The binder covers a face of its target where helices run alongside beta strands, with hydrophobic side chains between them and charged residues around the rim. The target is a circadian clock KaiB family protein from a Calditrichota bacterium (possibly just one domain), and the binder is a nanobody.

Target sequence: MDNQKQIKYHFTLYILGLSVNSQNSLYNLKQMCELYLKDDYLMEIVDVLENPELAETEKILATPTLVIHKPGPVKRLVGDLGNWDRLIELLGIDI

Starting nanobody: QVQLVESGGGLVQAGGSLRLSCAASGNINNFRVMGWYRQTPGSQRELVATIEYDAGGNAGNTNYVDSVKGRFTISGDNAKNTVYLQMSSLKPEDTAVYYCNLQLFLGVRYTVDFYWGQGTQVTVSS

A model of the two together, with the target as the first chain:
Amino acid sequence: MDNQKQIKYHFTLYILGLSVNSQNSLYNLKQMCELYLKDDYLMEIVDVLENPELAETEKILATPTLVIHKPGPVKRLVGDLGNWDRLIELLGIDI
Amino acid sequence: QVQLVESGGGLVQAGGSLRLSCAASGNINNFRVMGWYRQTPGSQRELVATIEYDAGGNAGNTNYVDSVKGRFTISGDNAKNTVYLQMSSLKPEDTAVYYCNLQLFLGVRYTVDFYWGQGTQVTVSS
Repeated sequence: MDNQKQIKYHFTLYILGLSVNSQNSLYNLKQMCELYLKDDYLMEIVDVLENPELAETEKILATPTLVIHKPGPVKRLVGDLGNWDRLIELLGIDI
Repeated sequence: QVQLVESGGGLVQAGGSLRLSCAASGNINNFRVMGWYRQTPGSQRELVATIEYDAGGNAGNTNYVDSVKGRFTISGDNAKNTVYLQMSSLKPEDTAVYYCNLQLFLGVRYTVDFYWGQGTQVTVSS
């Protein structure tokens, strides 16, 4: 009997196109997740250029913005995705 | 499974040129981005250039880190499985292992898988 994997961390990164800044944010976030979260995360990407209604619904006013859905309550980090100490704190990761 | 194979690296004198190639194979439908990163020992990989693809497989926007603008050109073929990096006016500080990168954007709300080649050495002597 197959068990469905539980995802402990779920977040959405809002970007504006696939510029250098967006690529650096994606790379940096992916590296952090692989080092600290392994397979326990779901990272979703919304490009505001392609999905302006999703950004409007979530009230995204700047990019990049990371919206952390799990662990609750919902948190947001705007701009500085290179600061892993802040992100680790917001995600509640035990080091 | 996705595989990336880089080629075209080597030793060149400052001011010279090299052309890197990266061939992608495997389950690569729906990729959106190919690109090049580079890394020197003791440092993190740094972005060099990217090329975007639309849903029809057509190459679109390119992006470059400031240190290579005007010297490097990224291009892809219309089959969307090979990218090239034309490097001109090479400097000793361009010496690094160059890694091909491919990004698959999957699902309705995208998830992104990053794939990497094994790297090709570029050495620029003064």

Numbering runs sequentially along each chain, with no antibody scheme. Every structure is a model, and every verdict on binding is a prediction from that model, not a measurement. Each design is built on and compared with the best so far, which I'll call the reference. Mutations are always in the nanobody.

The first design is D113A, in CDR3, where the aspartate only grazes target K30. The mutation is predicted to be severely damaging, and the nanobody can no longer be placed reliably on the target. Such a light contact doesn't explain so large a loss. The aspartate may help hold the loop's shape.

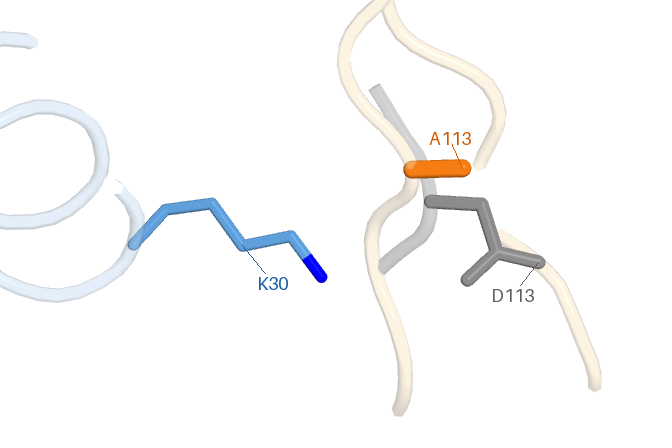
D113A near target K30, with the old side chain in gray, the new one in orange and target residues in blue. Each close-up shows one of several predicted models, with close polar atoms joined by dashes; the description keeps to bonds found in a majority of the models.

Next, R32Y is combined with Y110I. R32, in CDR1, forms a salt bridge with target E50. Y110, in CDR3, pairs its backbone with target I45, lies against I45 and E50, and hydrogen bonds to E50. The pair is predicted to be tolerated, with no real change, so the reference stays. Y32 has no lasting contact, and I110 keeps only the backbone bond. Binder R109 also stops resting against target E44, while binder F31 reaches target L18, which may offset some of the losses.

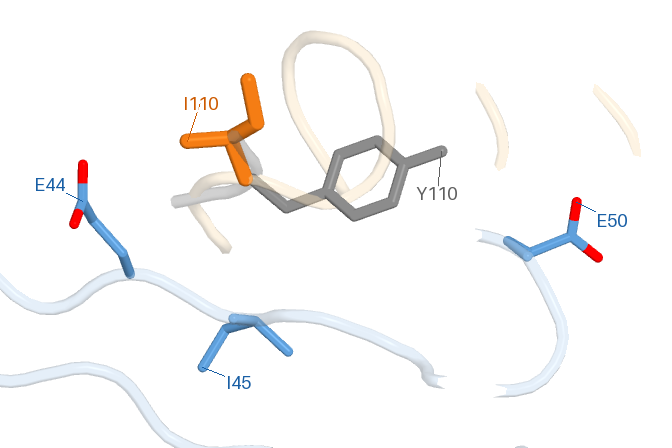
Y110I with target E44, I45 and E50.

L106R changes a CDR3 leucine that has no consistent contact with the target. It is predicted to be advantageous and becomes the reference. The arginine makes no consistent contact either, so the contacts offer no explanation. A longer-range attraction to the target's acidic residues is one possibility.

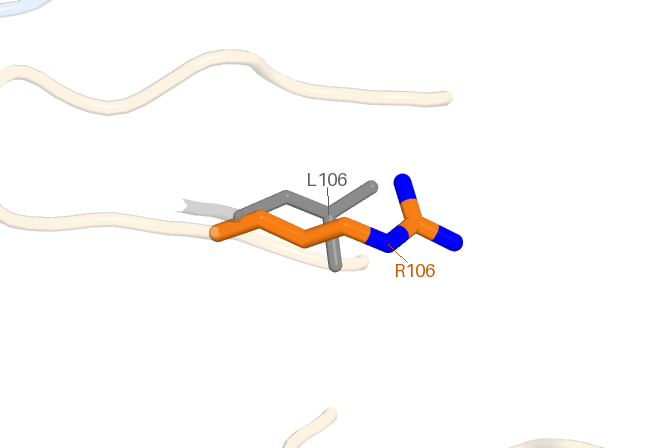
L106R, with no target residue near enough to draw.

F105W and R109I come together in CDR3, where F105 rests on target L18 and R109 lies along target E44. The prediction is that they are advantageous, and both are carried forward. W105 now reaches target I15, L26 and I45 as well as L18, and I109 touches E44 and L54. Binder R32 gains a salt bridge to target D47, while binder V112 loses its contact with target I45. The larger indole plausibly fills the hydrophobic patch between helix and strand, and isoleucine suits a leucine neighbor, but neither mutation can be credited alone.

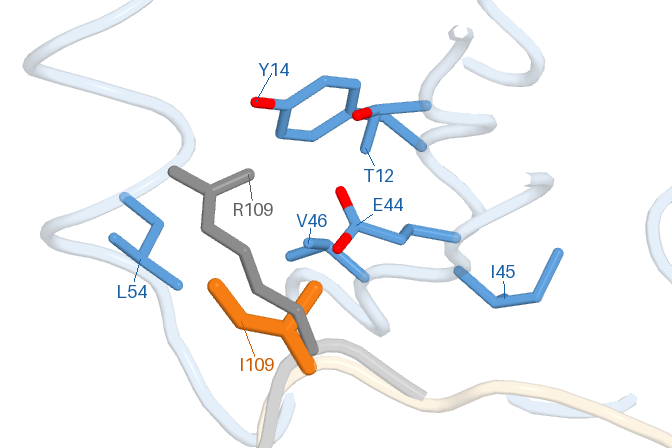
R109I with target residues including E44, I45, V46 and L54.

A55D alters a CDR2 residue with no regular target contact, and its partner V108I alters a CDR3 residue that just brushes target N51. This design is predicted to be tolerated, leaving the reference as it is. D55 remains out of contact and I108 still only brushes N51, so both probably lie too far out to matter much.

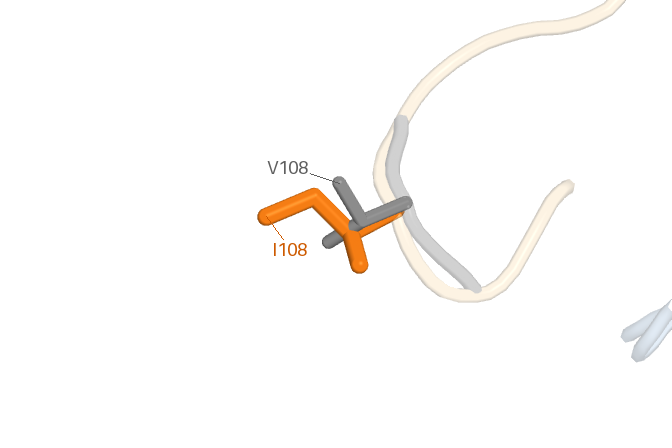
V108I, with no target residue within drawing range.

V108I appears again, now with R32K. V108 skims target N51, while R32 in the current reference leans on target L18 and forms salt bridges with D47 and E50. The predicted effect is neutral: the mutations are tolerated but not adopted. K32 keeps L18 and E50 and gives up D47, and I108 skims N51 as before. The bridge to D47 seems dispensable.

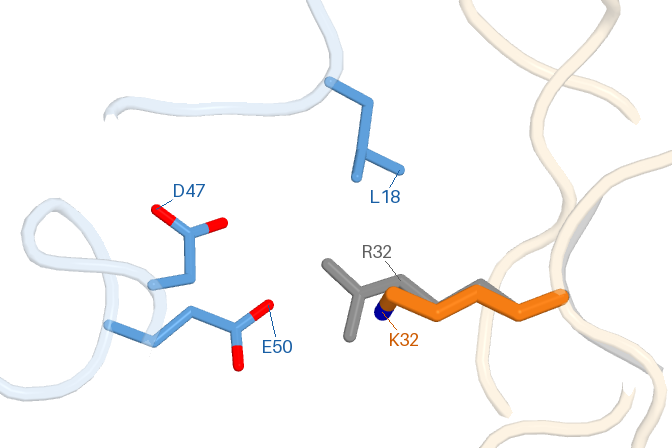
R32K with target L18, D47 and E50.

The following design pairs E52R with F114Y. E52, in CDR2, sits against target L18, and F114, in CDR3, lies on the helix carrying target L26, Y27 and K30. Together they are predicted to be strongly damaging. Yet R52 keeps L18 and adds a salt bridge to target E50, and Y114 touches the same helix residues. The losses are elsewhere: binder R32 leaves target D47, binder T50 leaves target Q23, and binder W105 leaves target L18, which binder V33 now touches. A bulkier, positive residue at 52 or the added hydroxyl at 114 could be disturbing the fit, and this design can't separate them.

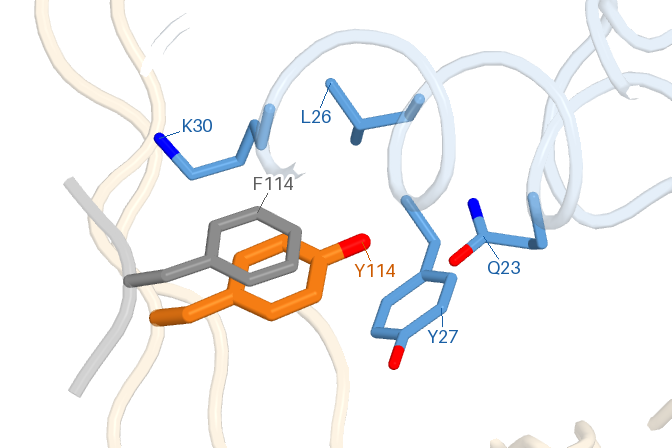
F114Y with target Q23, L26, Y27 and K30.

N58R replaces a CDR2 asparagine that doesn't engage the target. It is predicted to be tolerated, without a gain, and the reference holds. R58 doesn't engage the target either, so extra positive charge apparently doesn't help just anywhere.

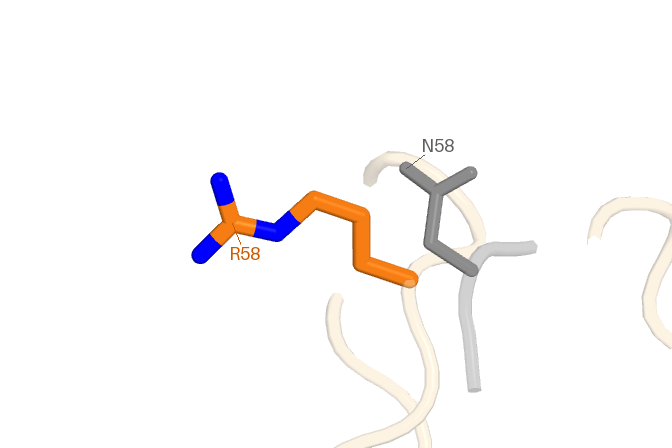
N58R, with no target residue close enough to show.

V112T and F114L both fall in CDR3. The backbone of V112 hydrogen bonds to target K30, and F114 covers target L26, Y27 and K30. The combination is predicted to be heavily damaging, and no dependable binding arrangement emerges. Leucine may be a poor substitute for a flat ring against the helix, although the more polar threonine at 112 could also be responsible.

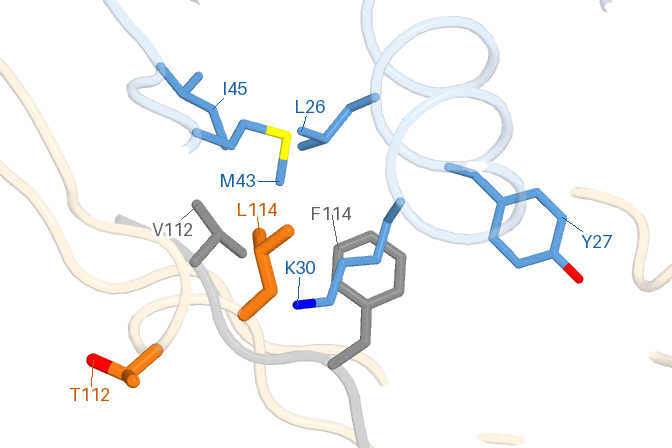
F114L and V112T with target L26, Y27, K30, M43 and I45.

N58R returns alongside F31L, in CDR1. Neither old residue holds a contact with the target in the reference. This pairing is predicted to be advantageous, and both mutations join the reference. Neither new residue holds a contact either, so the reason isn't visible at the interface. Since N58R alone made no difference on the same background, the gain probably comes from F31L or from the two acting together.

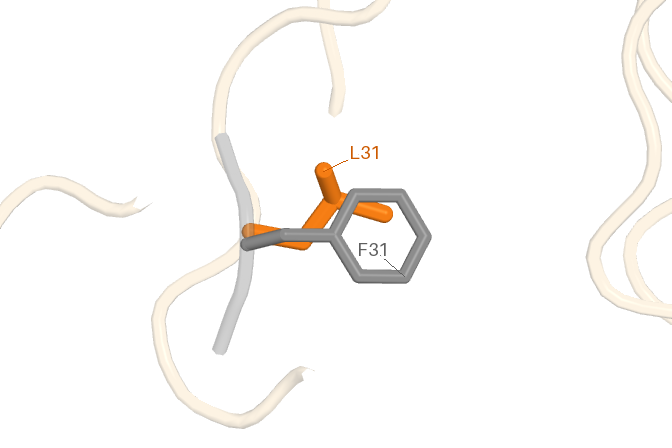
F31L, with no target residue near enough to appear.

E52K on its own reverses the charge of the residue beside target L18. It is predicted to be damaging. K52 still touches L18, and binder N63 gains a contact there, but binder W105 and R32 both lose theirs, and R32 also loses target D47. The loss of the W105 contact with L18 echoes the design containing E52R. A long, positive side chain at 52 may unsettle the residues gathered around L18.

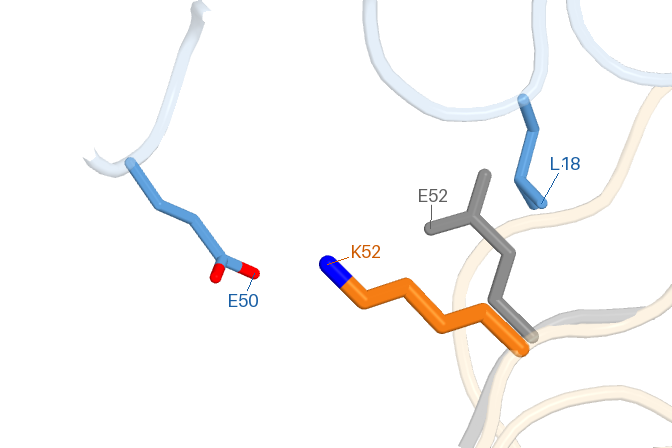
E52K with target L18 and E50.

Y110T is then combined with T111Y. Y110 has its backbone bond to target I45 and its side-chain contacts with I45 and E50, while T111 lightly touches target L42 and M43. The prediction marks this design as damaging. Y111 settles against L42, but T110 retains only the backbone bond. The new contact likely fails to make up for the missing ring at 110, though either mutation could contribute.

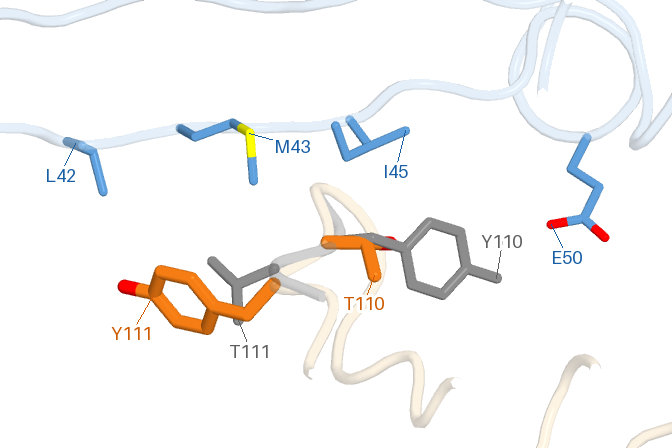
Y110T and T111Y with target L42, M43, I45 and E50.

V33Y and F114T change a CDR1 valine at the fringe of target L18 and Q23, and the phenylalanine over target L26, Y27 and K30. They are predicted to be very damaging, and the model finds no convincing placement for the nanobody. Tyrosine may be too big for position 33, and threonine would cover little of the helix. Every design that changes F114 has fared very poorly, but each also carries another mutation.

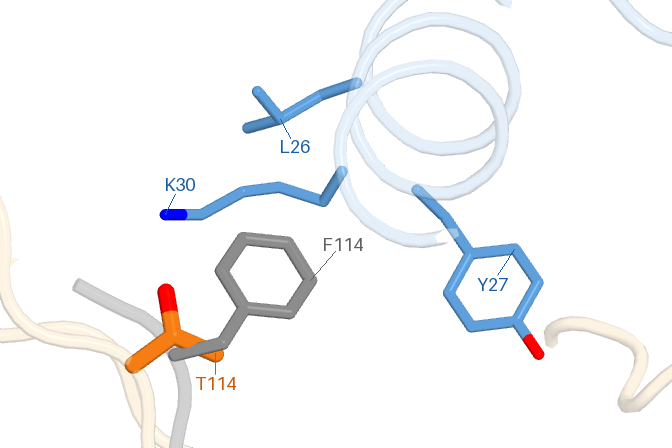
F114T, with the variant overlaid on the reference's pose, beside target L26, Y27 and K30.

Y110L, made alone, replaces the tyrosine that lies against target I45 and hydrogen bonds to E50. The swap is predicted to be damaging. L110 keeps its backbone bond and side-chain contact with I45 but loses E50. Binder R32 also lets go of target E50 and L18, and binder W105 trades target I45 for D47. New contacts from binder V33 to target L18 and binder V112 to target I45 don't rescue it. Leucine has no hydroxyl to offer E50, which may be why it falls short.

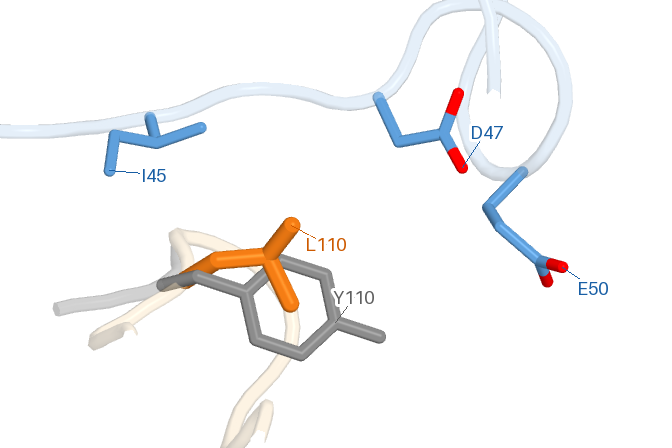
Y110L with target I45, D47 and E50.

R32V takes away the arginine that rests on target L18 and bridges to D47 and E50. It is predicted to be tolerated, with essentially no change, and is not kept. V32 only skims L18 and forms no salt bridge. This fits the designs with tyrosine and lysine here: these bridges seem to add little, perhaps because water competes for exposed charges.

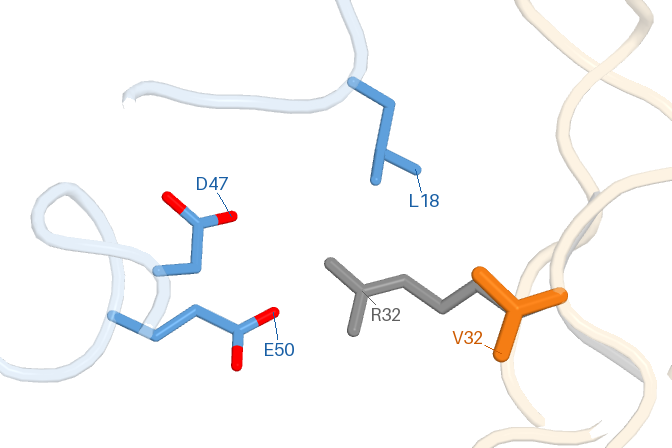
R32V with target L18, D47 and E50.

Y110I now appears by itself, again replacing the tyrosine that engages target I45 and E50. On this reference it is predicted to be damaging. I110 keeps both kinds of contact with I45 but none with E50. Binder W105 loses target I45 and binder I109 loses target L54, while binder V33 gains target L18 and binder V112 gains target I45. The same mutation was tolerated earlier with R32Y, before W105 and I109 were present. The tyrosine may therefore matter partly by supporting those neighbors, although the different residue at 32 could also account for the contrast.

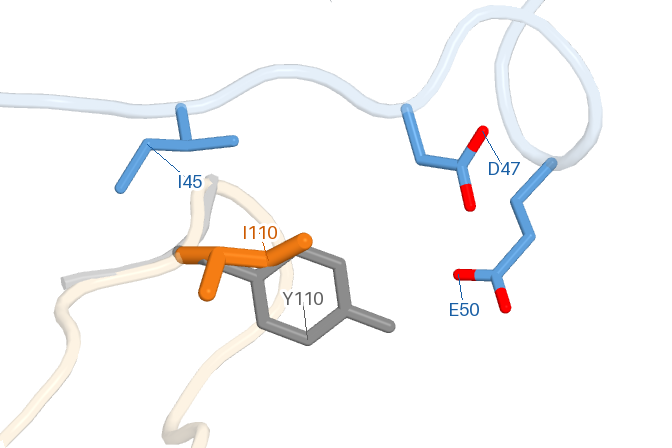
Y110I with target I45, D47 and E50.

The best design overall carries F31L, N58R, F105W, L106R and R109I. It is predicted to be far better than the start, and its interface is modeled with confidence.

Final nanobody: QVQLVESGGGLVQAGGSLRLSCAASGNINNLRVMGWYRQTPGSQRELVATIEYDAGGRAGNTNYVDSVKGRFTISGDNAKNTVYLQMSSLKPEDTAVYYCNLQLWRGVIYTVDFYWGQGTQVTVSS

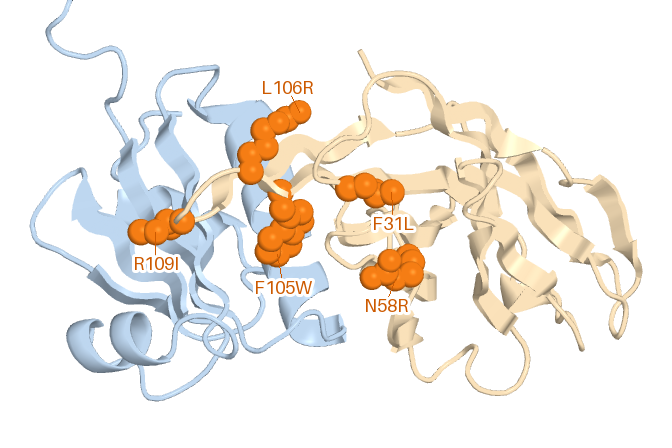
The final complex, with the target in pale blue, the nanobody in pale orange and the side chains that differ from the start as orange spheres.

Against this target, the predictions favor a largely hydrophobic CDR3 spanning helix and strand. That means tryptophan at 105 among target I15, L18, L26 and I45, together with isoleucine at 109 beside target E44 and L54. They favor tyrosine at 110, whose backbone pairs with target I45 and whose side chain bonds to E50. Phenylalanine at 114, against target L26, Y27 and K30, is best kept along with V112 and D113.

Around that core, binder Y37, R45 and W116 meet target Y27, and binder L47 meets target V20. Binder T50 and Q103 engage target Q23, and binder N63 bonds to the backbone of target L18. These positions were never varied, so their importance is untested. Away from direct contact, the predictions favor R106 and the L31 and R58 pair, while positions 32, 55 and 108 accept the substitutions tried.

The changes to avoid are a positive residue in place of E52, a smaller nonaromatic residue at 110, alanine at 113 and, less certainly, any replacement of F114. Snug nonpolar contact appears to count for more in the predicted binding than salt bridges at the rim.